A minibinder against a PilZ domain-containing protein

The target is a PilZ domain-containing protein from Solirubrobacterales. Its site is a stretch of beta sheet, together with neighboring loops and part of a helix.

Target sequence: MSVMAQSRAPKADVALSCILRRSVGSPIPAQTLEVGPRGMQVRSQRPLSLDETVGFELPDLGIRVCGRARVLRVDRSTVYALRFEGLPDPMIRRLHALATSRR

The starting design is a helical minibinder of 79 residues: VPAERSRFGVTRREVLRLFRDLLRYIRRRTGGSPEAVREFRRAARDARRRLGDPWDIYQALTVAAHEVLEEARREAERQ

Computed backbone of the complex, before any changes:
């Protein structure tokens, strides 16, 4: 019997172009480091604030995934963990499929 | 004349560009299926009528495109 800890929802180590959006200012270029159905880790070209909600787009996924995400933490310089908020089911399904196909 | 802005800075022009890009993509992926095109256009019109904020319309278009392509794939698998 395995004693390994059970993992949470899958994430894939995949580099995708990411666009972050605020209510004012130009879109912020970013790149994903990890992507899963509940959130992503990104490297952002501009500083993000903890607990900030941004719009996001992942244009590399064909018709793209887009929605809202909240900055949960700063993982290291320029790298942020984002949690999706209210992402529609078709987009969650797309990200889940991506995460499982990359494993 | 400044473009109208919405939550997250999406403009009406960006919504129109997205609509055109998604329609082109749907045609490419479905071989120009009239059913897929008609369904996407209907969903896009409905989104514009029901939603005020350009960002909300922008997201609704991408959702509609996902759904249309998923349905086209299921139909192709039944054939």

The binder lays its third helix across the target's C66 and I63, while its N-terminal loop reaches the target's R21 and R68. All structures here are predicted, and every change in binding is a computational model's assessment of them, not a measurement. Each step alters the best design so far, called the parent.

The first step, A65M in the binder's third helix, is expected to hurt. Methionine meets the target's I63, as alanine does. The binder's Y25 gains a hydrogen bond to the backbone of target G62, but its L22 loses I63 and its H66 loses M91. The longer side chain may be nudging its neighbors out of place.

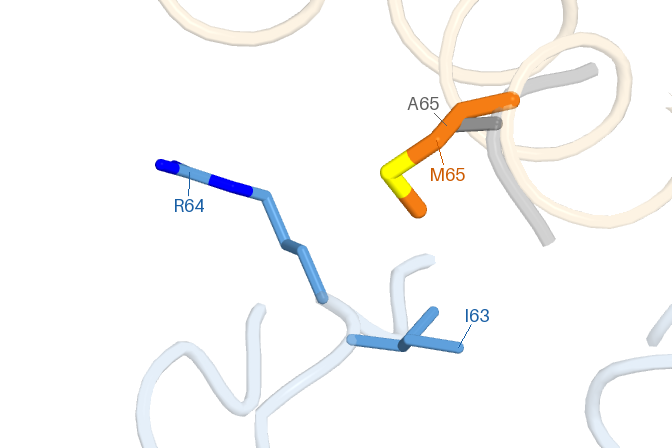
A65M near target I63 and R64, with the old side chain gray, the new one orange and target residues blue. Here and below, any dashes link polar atoms that lie close in one sampled model; the discussion ignores those that don't recur across predictions.

With Y25L/D56S/H66R, computed binding goes down sharply, and the binder has no reliable placement. In the parent, Y25 covers target G62 and I63, and D56 forms a salt bridge with R68. H66 lies against I63, P90, M91 and R94 and hydrogen-bonds to the backbone of R64. Serine cannot keep the salt bridge, and arginine adds positive charge near R94, but the effects cannot be separated.

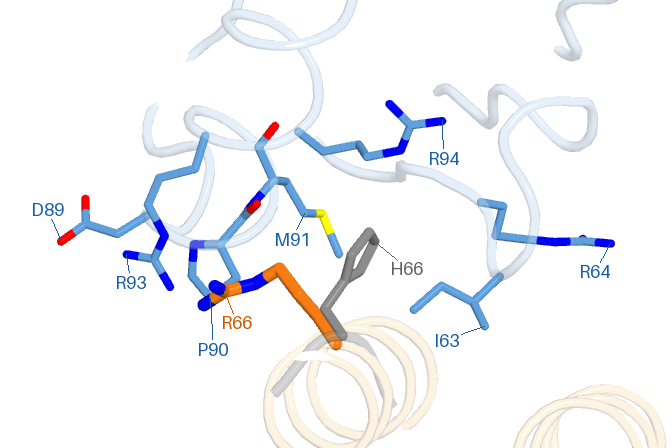
H66R overlaid on the parent's pose, with target I63, R64, P90, M91 and R94.

F8R, in the N-terminal loop, is predicted to be strongly deleterious. The parent's phenylalanine rests on target T53, V54 and G55, flanked by R21 and R68. Glycine leaves the sheet surface open to a flat ring, whereas an arginine here would probably be repelled by the flanking charges. No dependable complex emerges.

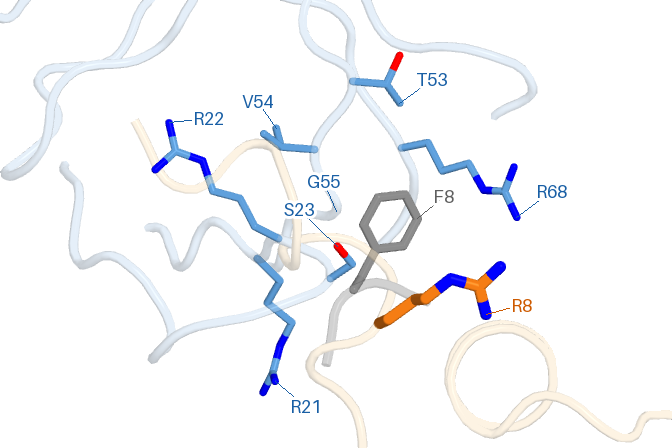
F8R overlaid on the parent's pose, with target R21, T53, V54, G55 and R68.

The modelled interface deteriorates severely with F8L, and the binder's position is again uncertain. Leucine is hydrophobic and uncharged, so a greasy side chain alone is not enough. The patch over target G55 seems to need the broad face of a ring.

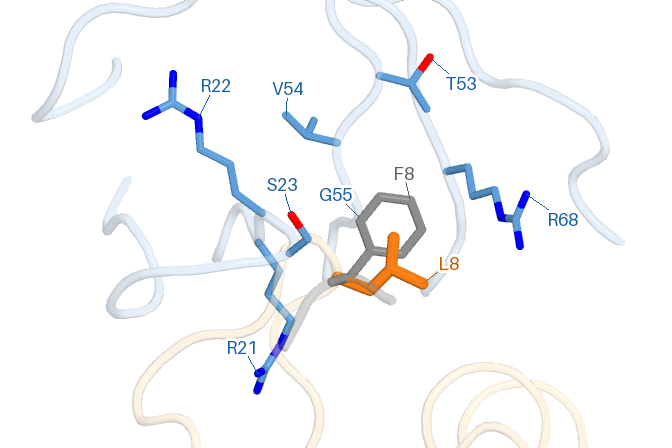
F8L set into the parent's pose, with target R21, V54, G55 and R68.

Y25W, in the first helix, is expected to hurt badly. Tyrosine sits against the target loop at G62 and I63, but with tryptophan the model finds no convincing arrangement. The fused rings may be too bulky for this spot.

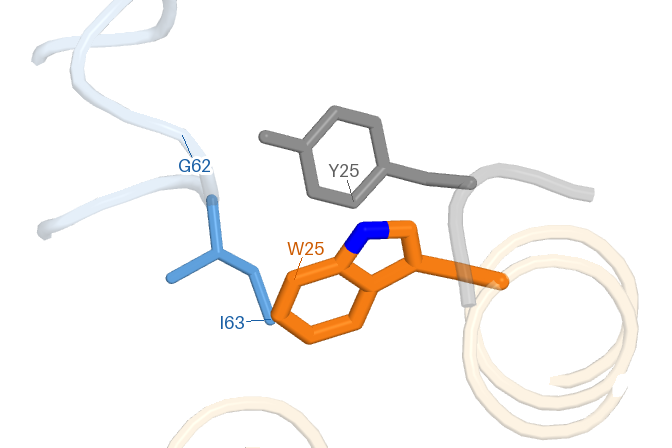
Y25W beside target G62 and I63.

Computed binding falls steeply with Q59R, in the third helix. The parent's glutamine hydrogen-bonds to the backbone of target C66 and touches C66 and P88. The variant cannot be placed with confidence, perhaps because arginine is too long, or because its charge suits an arginine-rich site poorly.

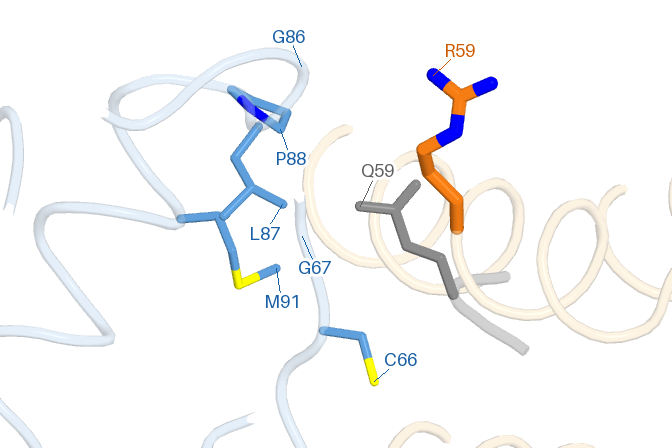
Q59R with target C66, G67, P88 and M91.

A65V is predicted to be highly deleterious. Alanine's contact with target I63 gives way to an uncertain binding mode. Since methionine also fares worse than alanine, space here is probably limited, and valine's branch next to the backbone is an added liability in a helix.

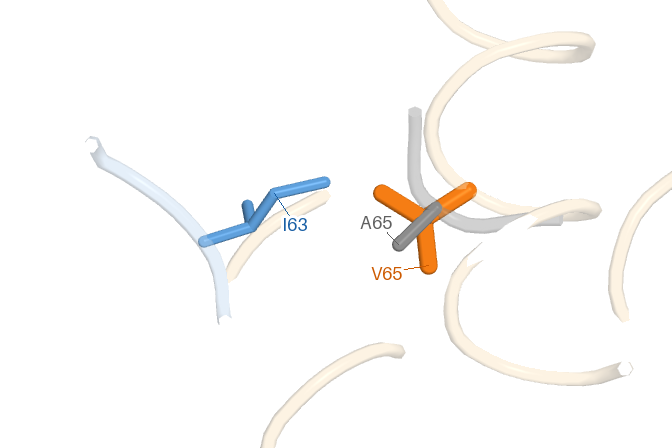
A65V next to target I63.

With F8H, the modelled interface deteriorates greatly and no trustworthy pose remains. Histidine keeps an aromatic ring, but a smaller and more polar one. Taken with arginine and leucine, this suggests that the surface between target R21 and R68 favors a ring that is both broad and nonpolar.

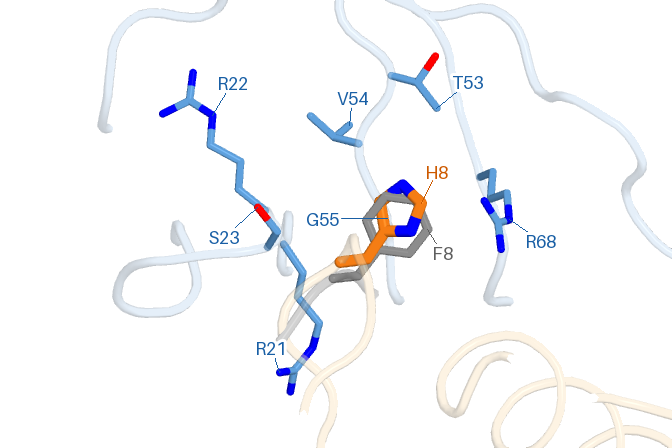
F8H superposed on the parent's pose, with target R21, V54, G55 and R68.

S6T/F8N/Y25V lowers computed binding by a wide margin. The parent's S6 only grazes target S23, but the other changes remove the rings that cover G55 and the G62 loop. The variant finds no clear seat. Losing F8 could be enough, given the earlier steps, though no change is isolated here.

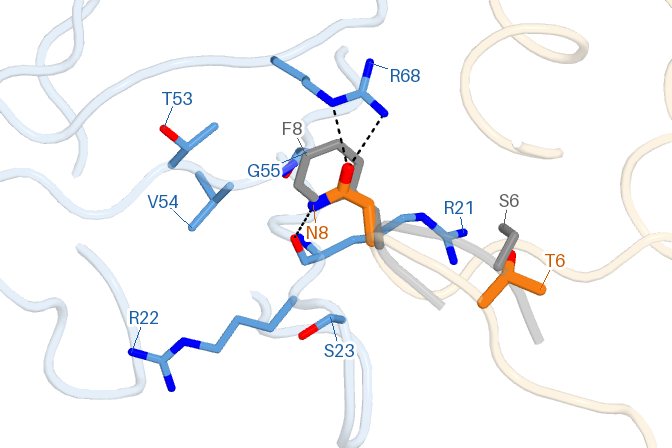
F8N and S6T with target R21, R22, S23, G55 and R68.

S6A is expected to help greatly, and the variant becomes the parent. Alanine only brushes target S23, as serine does, and the one new contact is elsewhere, between binder Y58 and target R64. Removing the hydroxyl may alter the loop's preferred shape, but the contacts do not explain so large an effect.

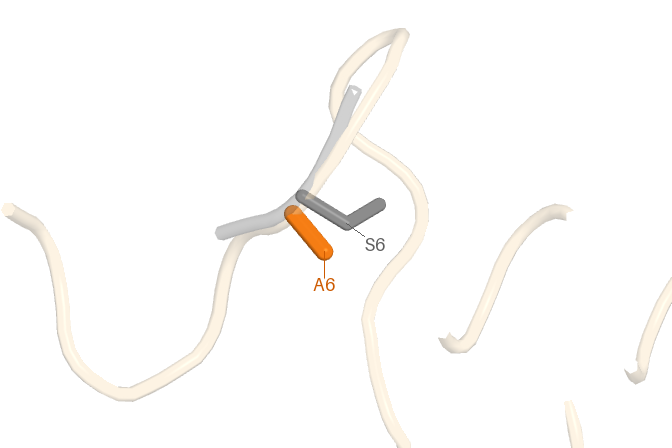
S6A, with no target residue near enough to be drawn.

The modelled interface improves with R7N/D53N/V63A, and all three changes are carried forward. R7N removes a positive charge close to target R68, N53 lightly touches R68 where aspartate had no lasting contact, and A63 keeps valine's contact with P88. Binder A6 gains a backbone hydrogen bond to R68, and W55 extends to target R21 and F56, although the salt bridge from binder E14 to R21 is lost. Relief of charge repulsion is a plausible cause, but the credit belongs to the set.

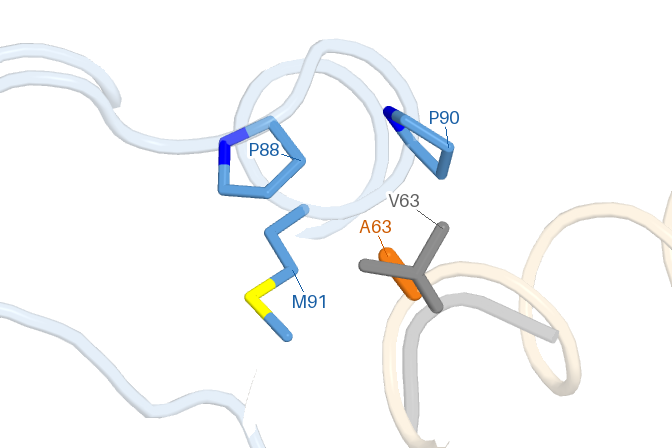
V63A with target P88, P90 and M91.

L18E/F19Y/R48F is predicted to be deleterious. Glutamate turns leucine's faint contact with target R64 into a salt bridge, while positions 19 and 48 make no steady contact with the target before or after. Meanwhile binder W55 loses target F56 and E57 and its hydrogen bond to the backbone of G67. The new ion pair apparently does not make up for a less well seated tryptophan.

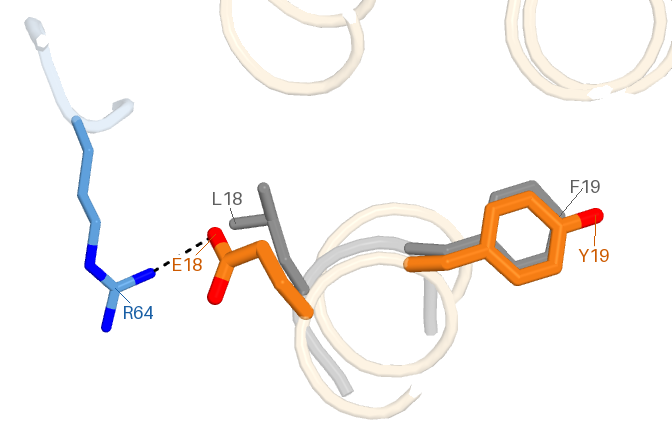
L18E and F19Y with target R64.

Computed binding drops heavily with T62N, and the pose becomes unreliable. The parent's threonine, in the third helix, fits against target R64, C66 and M91. Asparagine lacks its methyl group and would put a polar amide against cysteine and methionine, which is probably a poor match.

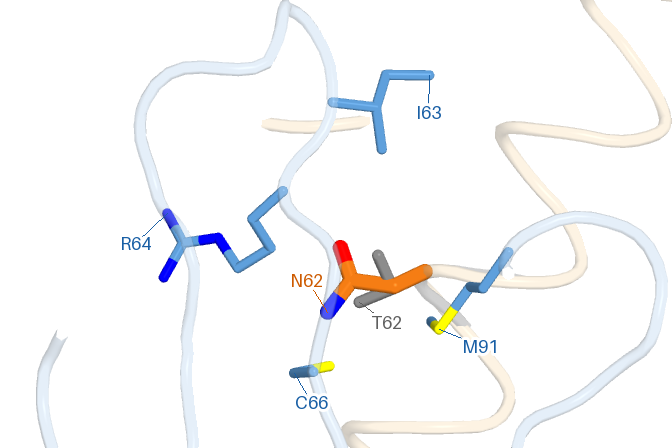
T62N overlaid on the parent's pose, with target I63, R64, C66 and M91.

Y25K/Q59E/T62N is expected to hurt severely. It replaces the ring on target G62 and I63 with a flexible, charged chain and alters two side chains that meet C66 and M91. The model settles on no credible complex. T62N does similar damage alone, so little can be read into the other changes.

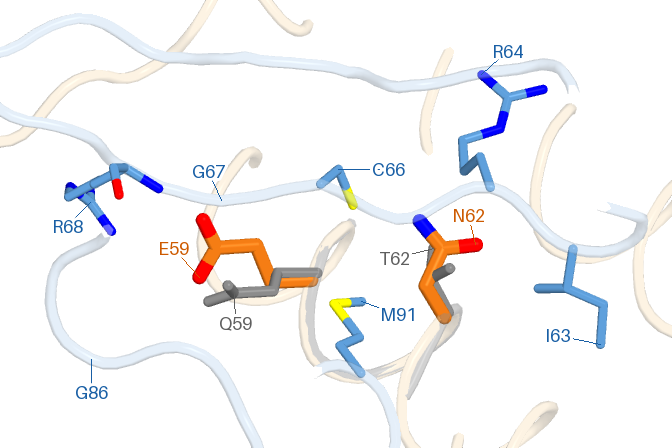
Q59E and T62N set into the parent's pose, with target R64, C66, G67 and M91.

The modelled interface deteriorates drastically with G9Y/W55H/T62V, leaving no well-defined placement. In the parent, G9 skims target R22 and S23, while W55 spreads over the sheet around G55, F56 and C66 and hydrogen-bonds to the backbone of G67. Histidine would cover less, tyrosine may crowd the loop, and valine lacks threonine's hydroxyl. Any of these could contribute.

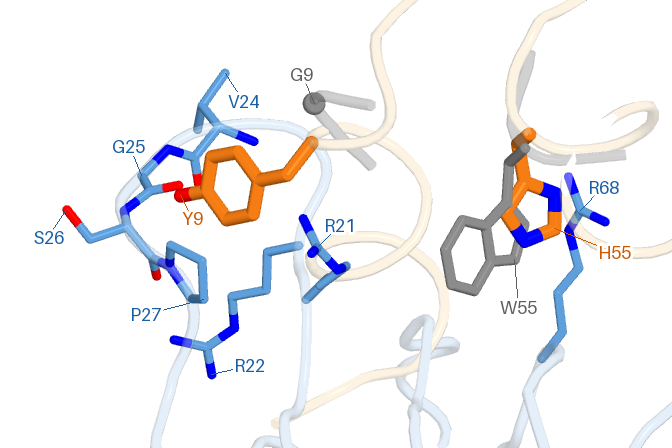
W55H and G9Y overlaid on the parent's pose, with target R21, R22 and R68.

For I57R/Q59E/T62N, computed binding goes far down. The binder shifts, so that N62 only grazes target L48, V74 and Y80, away from threonine's old partners. E59 holds none of glutamine's contacts, and position 57 has no steady partner in either design. Binder W55 also loses F56, R68 and its hydrogen bond to G67. T62N is again a likely contributor.

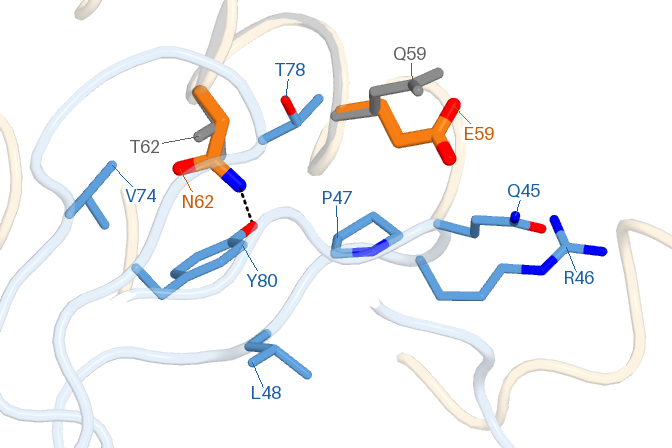
Q59E and T62N with the parent laid onto the new pose, near target L48, V74 and Y80.

Q59E alone is predicted to be neutral, and the parent is kept. Glutamate still touches target G67 and P88 but gives up C66, M91 and the hydrogen bond to the C66 backbone. That bond therefore looks dispensable, or its loss is offset by a negative charge near a positive surface. This suggests that arginine's trouble here lies in its size or charge.

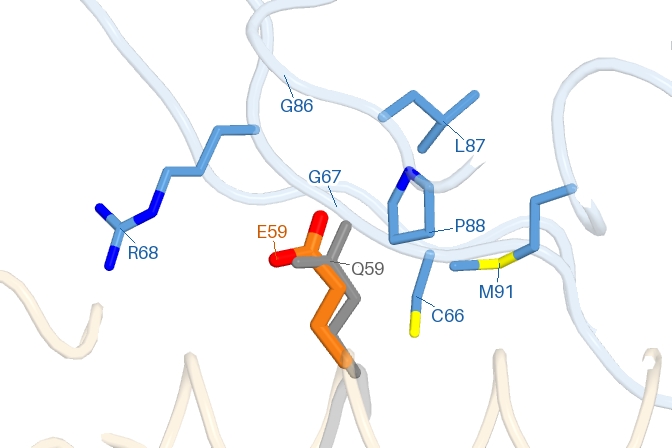
Q59E with target C66, G67, P88 and M91.

The best design carries S6A/R7N/D53N/V63A. It has a confidently modelled interface and is predicted to bind far better than the start.

Final sequence: VPAERANFGVTRREVLRLFRDLLRYIRRRTGGSPEAVREFRRAARDARRRLGNPWDIYQALTAAAHEVLEEARREAERQ

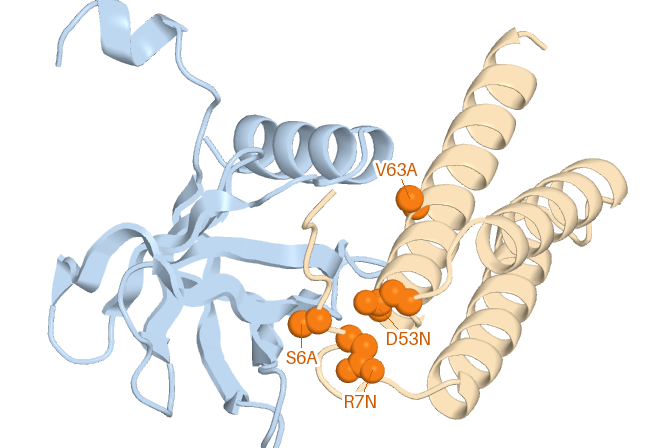
The final complex, with the target pale blue, the binder pale orange and the changed side chains as orange spheres.

The predictions favor a binder that covers this target's open sheet with aromatic rings and meets its loops with closely fitted side chains. Single changes support phenylalanine at binder position 8, between target R21 and R68, and tyrosine over tryptophan at 25, on the G62 loop. They also support threonine over asparagine at 62, against C66 and M91, and a small alanine at 65, against I63. Alanine is much preferred to serine at 6, for unclear reasons, and position 59 accepts glutamine or glutamate.

Binder W55, Y58 and H66 also carry the modelled interface, combining ring contacts with hydrogen bonds, while D56 pairs with target R68, and E67 and E70 with R93. None of these is tested alone. The predictions argue against replacing F8, enlarging positions 25 or 65, putting arginine at 8 or 59, and accepting a new salt bridge when it comes with a looser fit of W55 on the sheet.